# Editing a minibinder against a DUF5071 domain

The surface this binder covers, on a DUF5071 domain-containing protein from Timonella senegalensis, combines small nonpolar and aromatic side chains with polar loops and scattered charges. The binder is a 94-residue miniprotein. Nothing here was made or assayed: every structure and every effect on binding is a computed prediction.

Target sequence: MNQPVNQPVNQPVQLPDRQLPDRQFPDLHLPDLKRLVPRDKHDDSHMEQLLQLATPEIEPILPALLEWIQDCNWPIAAKVVPLLAQHETAVVPLAQSLLAPEHTDDGWKYWIVSALLPKFSGTAIQQLRPTLERIIMAPTPGESLEEVDQVAMELLTEQH

Starting binder sequence: SEEEDERNTQKLRKFFGRLQYEMFELGIDPDDPEAMREFLKEAREKYREFLRKNPGVYDFIEEKYPELLDLDDEDYDFMEIYARRLDPDYRERR

A model of the two together, with the target as the first chain:
Amino acid sequence: MNQPVNQPVNQPVQLPDRQLPDRQFPDLHLPDLKRLVPRDKHDDSHMEQLLQLATPEIEPILPALLEWIQDCNWPIAAKVVPLLAQHETAVVPLAQSLLAPEHTDDGWKYWIVSALLPKFSGTAIQQLRPTLERIIMAPTPGESLEEVDQVAMELLTEQH
Amino acid sequence: SEEEDERNTQKLRKFFGRLQYEMFELGIDPDDPEAMREFLKEAREKYREFLRKNPGVYDFIEEKYPELLDLDDEDYDFMEIYARRLDPDYRERR
């Protein structure tokens, strides 16, 4: 019975605040969170539970979830993209890092820009705009080869 | 060459991966034949343009996968043929 019963149990007047079960999400310690990450390209068994997590809860595994959109030919990617977009505020800094010129997986950049970022709000896109403009104006050779600059231009032209 | 074949395969995977992803984005039920026919009609035009812009890929397909060039039949599911032949994650859909 792993449900809101913790709320009524939290009524006991003797509870200390520092012992809250990780902000009302009992036992979501990092190893337990890692078990929710898809285990293969077809594993959607935990997606319903992942969709219930608030941003602070899911944040530690967002980098691992981003790895599942390295190639959106993978069957799991279509389910992971909207999950990532629900947490755009936490994903923006990770996306900035993955879109940096030092990161050489340009196929992954293509899918981030063409599949994930179209689901972001205008506010989130504004935060990413300097990175996207760098890709457009000064793409690395790999970014040009994978057409990351083209999809970044399309994104900024069609943003709303 | 083997390197050229790999590059052409990757261009195909990116193009078809985009179409498969767009089908999901639009909520197209692959078991709904009317919705699939409409989607495939538009996807076929995008595929024709892709081939026109990528003649090396066209030549590669003509040599290795000529069934992917049969675009006159509006009921022909060229995306399923791609998935069966070239998608390493293909699972038979029934």

Most starting contacts come from the binder's first helix. Its Tyr21 lies against target Ala78, Val81 and Ala115, Arg18 against Trp111, and Lys14 against Tyr110. Binder Arg13, Lys14 and Glu25 form salt bridges with target Asp71, Glu146 and Lys119, respectively. From a loop near the binder's C-terminus, Asp89 and Arg91 reach target Lys41 and His42.

Each variant is built from and compared with the incumbent, the leading design at that point.

## 1. Position 16

Tryptophan in place of Phe16 is predicted to destabilize the complex. At this site in the binder's first helix, either ring only grazes target Asn73. The larger side chain gains nothing at the interface, and the contacts do not explain the penalty. The starting design remains the incumbent.

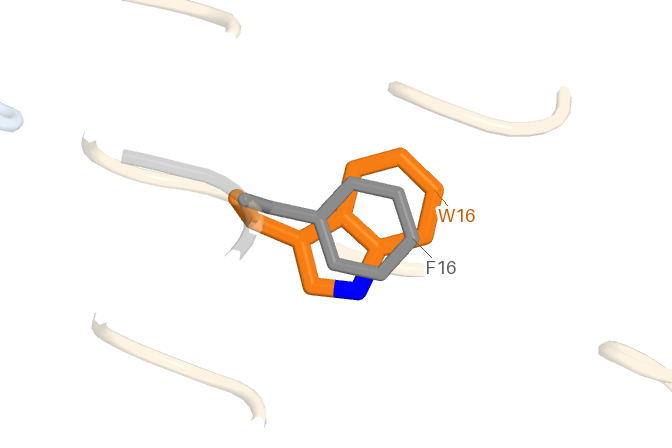
Tryptophan in place of Phe16, with the old side chain gray and the new one orange; target residues, blue in these close-ups, are too distant to be drawn here. Here and below, any dashes link polar atoms that lie close in one sampled model; a bond that most other predictions lack is treated as absent in the text.

## 2. Positions 7 and 18

With isoleucine in place of Arg7 and valine in place of Arg18, predicted affinity is much lower. No reliable binding arrangement emerges, and both edits are dropped.

Both sites are in the first helix. Arg7 has no lasting contact with the target, whereas Arg18 rests against target Trp111 and hydrogen-bonds to Ser114, including its backbone. Short, nonpolar valine offers neither that reach nor those bonds. It is the likelier cause, though the pair does not isolate it.

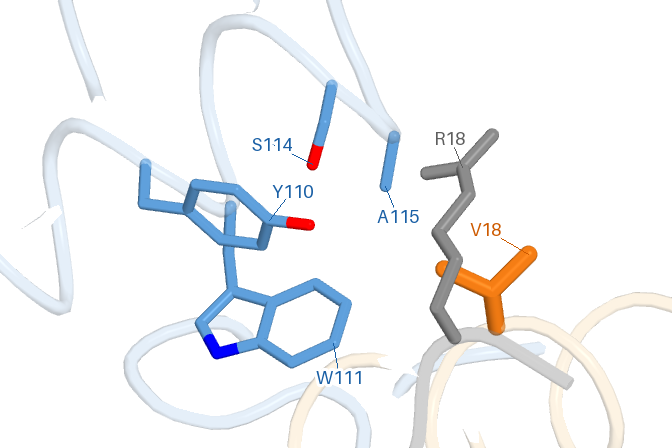
Valine in place of Arg18, with target Tyr110, Trp111, Ser114 and Ala115.

## 3. Positions 21 and 24

Glutamate in place of Tyr21, together with tyrosine in place of Phe24, is computed to be highly unfavorable. The model cannot place this binder with confidence, so the incumbent stands.

The original rings, a helical turn apart, both touch target Ala78, and Tyr21 also covers Val81 and Ala115. Glutamate would bring a charge onto this nonpolar patch, which is plausibly more disruptive than adding a hydroxyl at position 24.

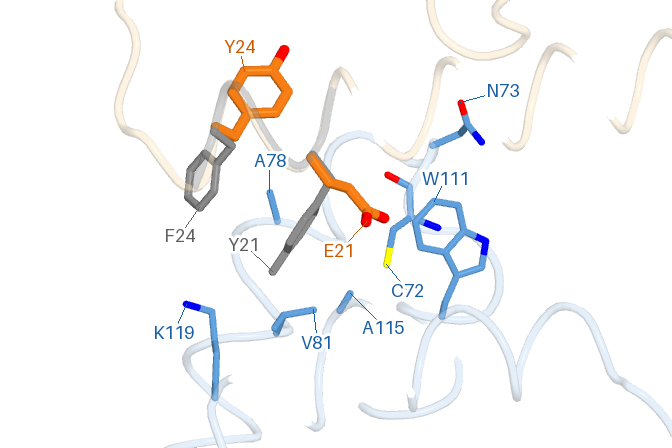
Glutamate in place of Tyr21 and tyrosine in place of Phe24, laid onto the earlier pose, with target residues including Ala78, Val81 and Ala115.

## 4. Positions 7 and 24

Isoleucine in place of Arg7 plus tyrosine in place of Phe24 leaves predicted affinity essentially unchanged. Ile7 stays clear of the target, while Tyr24 keeps the contact with target Ala78 and adds Pro75. Elsewhere, binder Asp87 gains a hydrogen bond to target Asn73, and binder Arg13 lets go of Asp71 and Asn73.

Neither edit is kept. Their tolerance here does suggest that Val18 and Glu21 drove the two preceding losses.

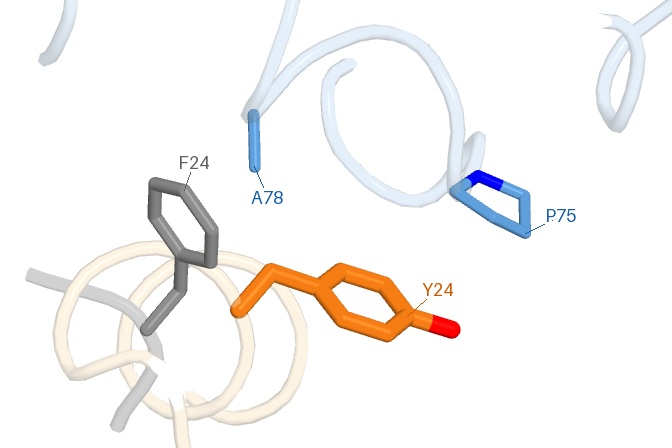
Tyrosine in place of Phe24, with target Pro75 and Ala78.

## 5. Position 89

Predicted affinity is lower with arginine in place of Asp89. In the binder's C-terminal loop, the aspartate touches target Pro75 and forms a salt bridge with Lys41. Arginine cannot make that bridge and only brushes target Asp71 and Trp74.

The binder shifts, bringing its Phe24 against target Pro75 and taking its Arg13 off Asp71 and Asn73. Losing the charge pair with Lys41 may account for the cost. Asp89 stays.

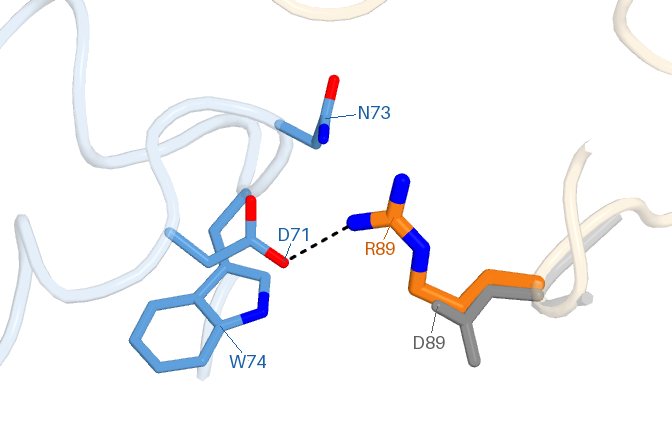
Arginine in place of Asp89, the old binder laid onto the new pose, with target Asp71, Asn73 and Trp74.

## 6. Positions 20 and 89

Methionine in place of Gln20, combined with arginine in place of Asp89, is predicted to destabilize the complex. In the first helix, Gln20 skims target Asn73, while methionine finds no consistent partner. Arg89 makes a backbone hydrogen bond with target Lys41, but the salt bridge is gone.

The binder shifts, and its Arg13, Arg18 and Arg91 no longer rest against target Asn73, Trp111 and His42, respectively. Arg89 is computed to be unfavorable alone, so methionine's share is unclear. The pair is discarded.

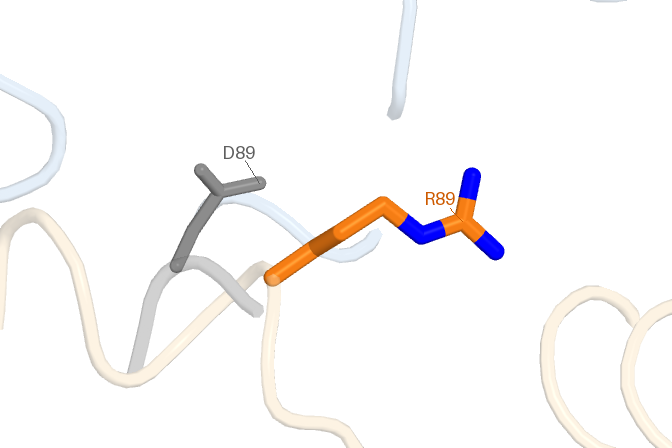
Arginine in place of Asp89, the old binder laid onto the new pose, with no target residue near enough to draw.

## 7. Position 89

Tyrosine in place of Asp89 is computed to be unfavorable. The ring spreads across target Lys41, Asn73, Trp74 and Pro75 and hydrogen-bonds to Trp74. However, the Lys41 salt bridge disappears, as do binder Arg13's bridge to target Asp71 and binder Arg91's packing against His42.

As with arginine, giving up the negative charge is a possible explanation. Touching more of the target does not ensure a better prediction, and the incumbent is unchanged.

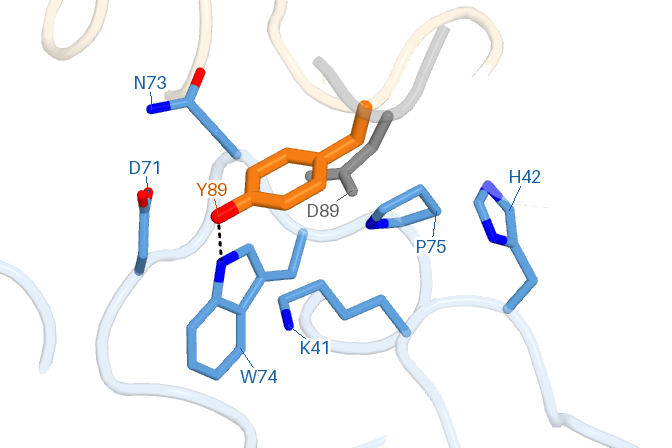
Tyrosine in place of Asp89, with target Lys41, His42, Asp71, Asn73, Trp74 and Pro75.

## 8. Position 24

Asparagine in place of Phe24 is predicted to stabilize the complex. Where the ring leaned on target Ala78, the small amide makes only glancing contact with Asn73, Trp74, Pro75 and Ala78.

The binder shifts: its Lys14 settles against target Glu146 and its Gln20 against Asn73, while its Arg13 releases Asp71 and Asn73. Since asparagine itself contributes little contact, the benefit may come from letting the helix reseat. This variant becomes the incumbent.

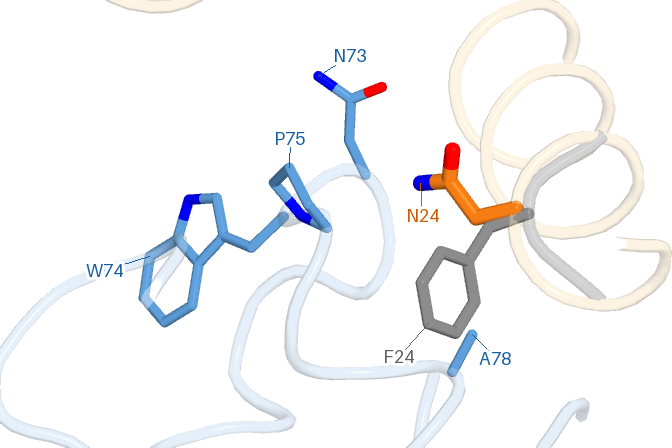
Asparagine in place of Phe24, the old binder laid onto the new pose, with target Asn73, Trp74, Pro75 and Ala78.

## 9. Position 14

With proline in place of Lys14, predicted affinity is far lower, and no dependable complex is modelled. The lysine lies along target Tyr110 and Glu146 and pairs with the latter's charge. Proline removes those interactions and, lacking a backbone NH, probably distorts the binder's first helix as well. It is not adopted.

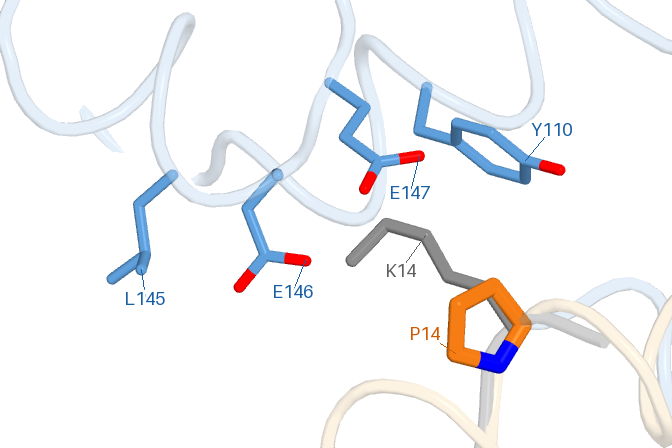
Proline in place of Lys14, with target Tyr110, Leu145, Glu146 and Glu147.

## 10. Position 21

Lysine in place of Tyr21 is predicted to destabilize the complex severely, leaving the binder's placement uncertain. In the incumbent, the tyrosine covers target Cys72, Ala78, Val81 and Ala115. Variants with either charge here have now fared badly, which suggests that this patch needs a broad, largely nonpolar side chain. Tyr21 is retained.

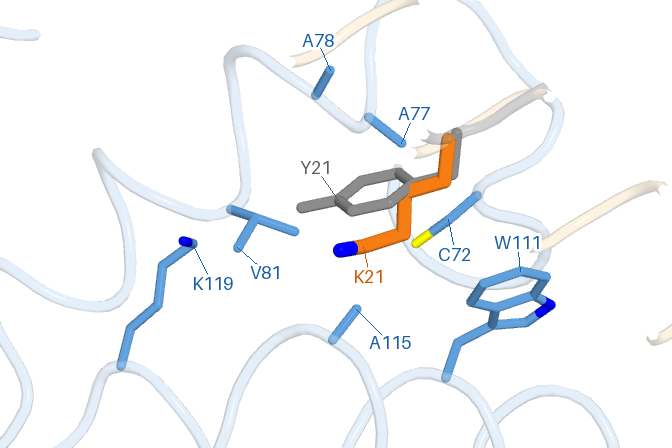
Lysine in place of Tyr21, laid onto the earlier pose, with target residues including Cys72, Ala78, Val81 and Ala115.

## 11. Position 18

Leucine in place of Arg18 is computed to be strongly unfavorable. It still touches target Trp111 but cannot make arginine's hydrogen bond to the Ser114 backbone, and binder Gln20 comes away from target Asn73.

Taken with the valine variant, this implies that hydrophobic contact alone is insufficient here. Arginine's length and charged, hydrogen-bonding tip may both matter beside the tryptophan ring. The incumbent keeps Arg18.

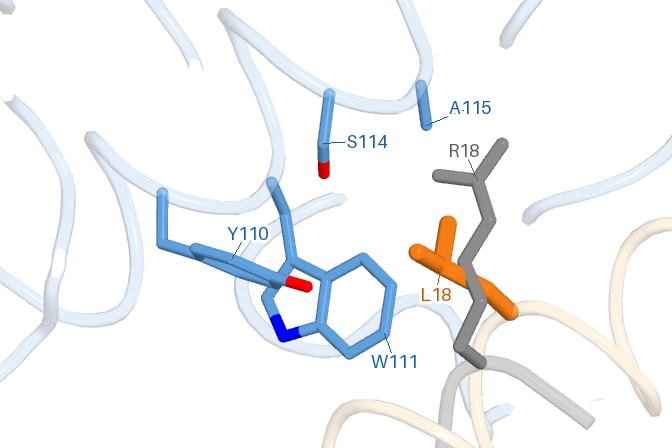
Leucine in place of Arg18, with target Tyr110, Trp111, Ser114 and Ala115.

## 12. Position 14

Predicted affinity is much higher with histidine in place of Lys14. The salt bridge to target Glu146 is given up, but the ring fits against Tyr110, Glu146 and Glu147 and hydrogen-bonds to both glutamates.

Nearby, binder Glu6 meets target Leu145, Gln10 hydrogen-bonds to Glu146, and Lys11 forms a salt bridge with Glu147, although binder Tyr21 loses target Ala115. A compact ring that both packs and hydrogen-bonds seems to draw the start of the helix onto this acidic patch. His14 joins Asn24 in the new incumbent.

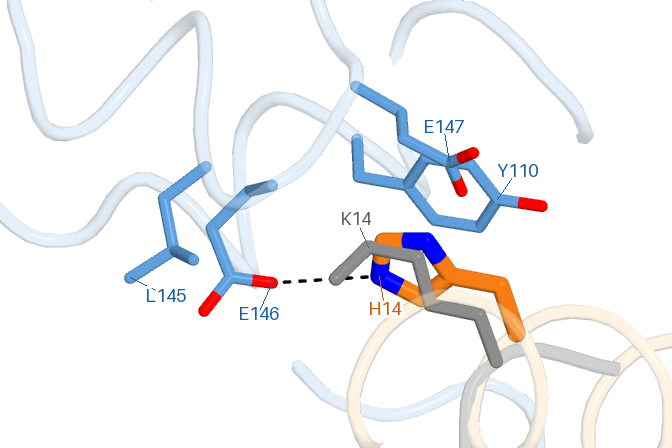
Histidine in place of Lys14, with target Tyr110, Leu145, Glu146 and Glu147.

## 13. Position 67

Glycine in place of Glu67 is computed to be about neutral. Neither residue engages the target from this binder loop. Elsewhere, binder Glu92 gains a backbone hydrogen bond with target Lys41 and binder Arg93 a salt bridge with Asp71, while binder Gln10 loses its hydrogen bond to Glu146. These exchanges bring no clear advantage, and Glu67 stays.

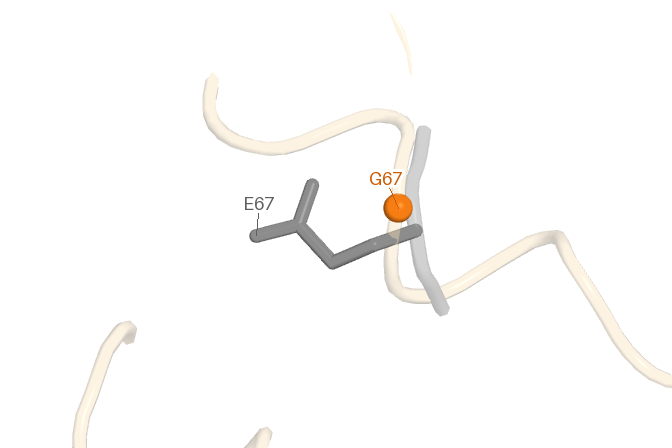
Glycine in place of Glu67, with no target residue near enough to draw.

## 14. Position 11

Leucine in place of Lys11 is predicted to destabilize the complex greatly. The salt bridge from the first helix to target Glu147 is lost, and the binder takes up a different pose, with leucine against target Leu145. The charge pair probably helps hold the helix in register, a job the new hydrophobic contact does not do. The edit is dropped.

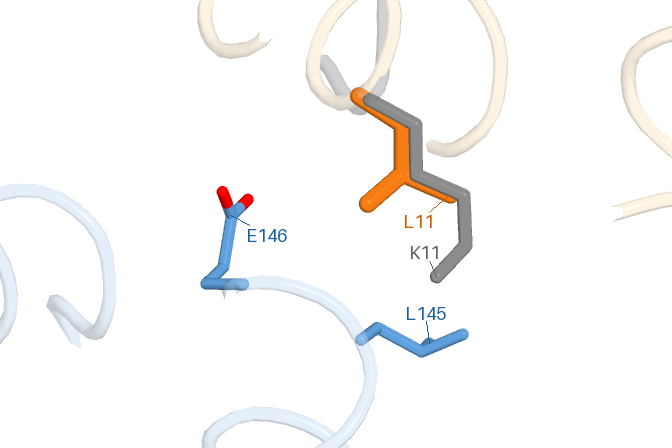
Leucine in place of Lys11, the old binder laid onto the new pose, with target Leu145 and Glu146.

## 15. Position 93

With glutamine in place of Arg93, predicted affinity hardly moves. The arginine, in the binder's tail, has no persistent partner, whereas glutamine touches target Asn73 and hydrogen-bonds to it. A bond from a presumably mobile chain end may be worth little more than the bonds to water it replaces. The incumbent stands.

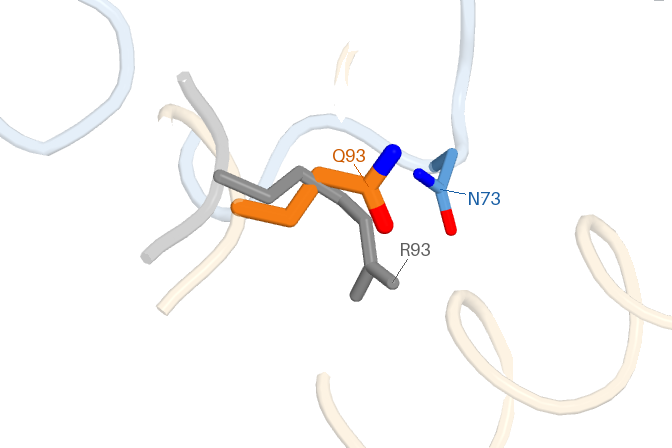
Glutamine in place of Arg93, with target Asn73.

## 16. Positions 14 and 21

Tryptophan in place of His14, paired with lysine in place of Tyr21, is computed to be very unfavorable. The binder adopts a different pose. Position 14 leaves target Tyr110, Glu146 and Glu147 for Ile136, Met153 and Leu156, and position 21 leaves Cys72, Ala78 and Val81 without finding a regular partner.

Lys21 alone carries a large predicted penalty, so this variant says little about tryptophan itself. Neither edit is carried forward.

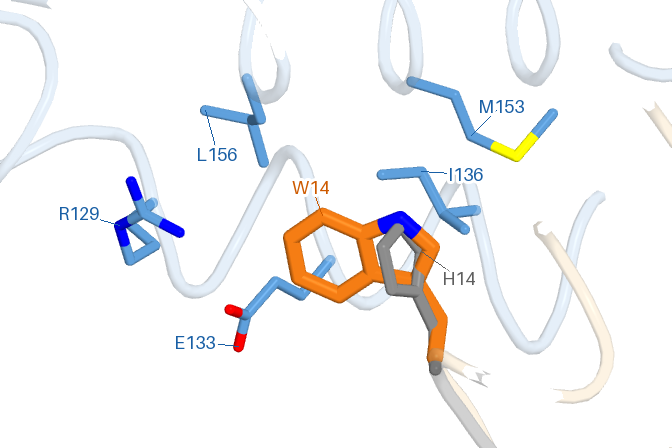
Tryptophan in place of His14, the old binder laid onto the new pose, with target residues including Ile136, Met153 and Leu156.

## 17. Positions 6 and 10

Leucine in place of Glu6 and valine in place of Gln10 are together predicted to stabilize the complex. Both sites, early in the first helix, touch target Leu145 before and after. Val10 also keeps contact with Glu146, though without glutamine's hydrogen bond, and binder Arg13 gains a salt bridge to that glutamate.

Nonpolar side chains plausibly suit Leu145 better, and removing Glu6 may ease repulsion near the target's acidic residues. The two contributions cannot be separated, and both edits are kept.

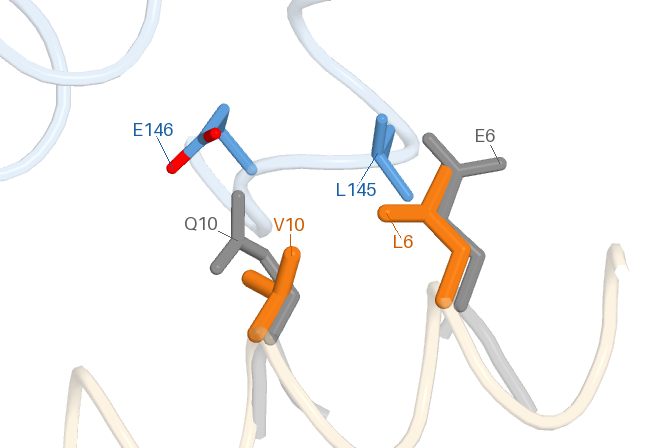
Leucine in place of Glu6 and valine in place of Gln10, with target Leu145 and Glu146.

## The resulting design

The best design overall carries Leu6, Val10, His14 and Asn24. Its predicted affinity is much higher than the starting binder's, and its interface is modelled with confidence.

Final binder sequence: SEEEDLRNTVKLRHFFGRLQYEMNELGIDPDDPEAMREFLKEAREKYREFLRKNPGVYDFIEEKYPELLDLDDEDYDFMEIYARRLDPDYRERR

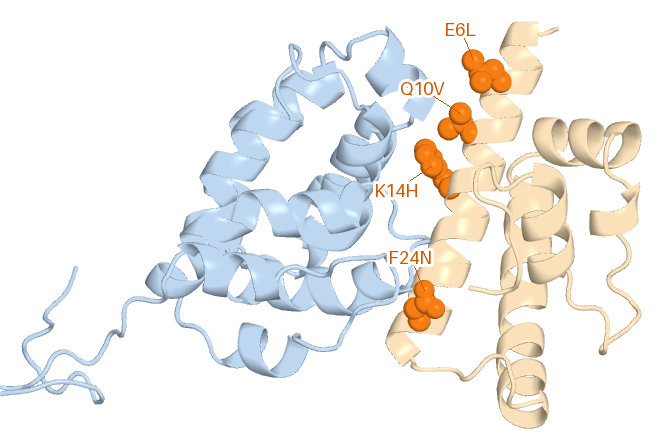
The final complex, with the target pale blue, the binder pale orange and the side chains that differ from the start as orange spheres.

## What this target wants

The predictions favor a binder whose first helix carries the interface. Near its start, they favor nonpolar side chains at positions 6 and 10, tested only as a pair, against target Leu145. Target Glu146 and Glu147 call for positive charges and hydrogen-bond donors: binder Lys11 pairs with Glu147, Arg13 pairs with Glu146, and His14 bonds to both while lying against Tyr110.

Farther along, the models prefer arginine at position 18 beside target Trp111, tyrosine at 21 over Cys72, Ala78 and Val81, and small, polar asparagine at 24. Binder Gln20 against target Asn73 and the Glu25 salt bridge to Lys119 persist in the final model, though neither was tested alone.

The predictions argue against proline at position 14, a charge at 21, aliphatic replacements at 11 or 18, and tryptophan at 16. Edits at loop positions 67 and 93 make little computed difference. Aspartate is preferred to arginine or tyrosine at 89, but only in the starting design: in the final model it has lost its bridge to target Lys41 and sits near the like-charged Asp71, so that preference may no longer hold.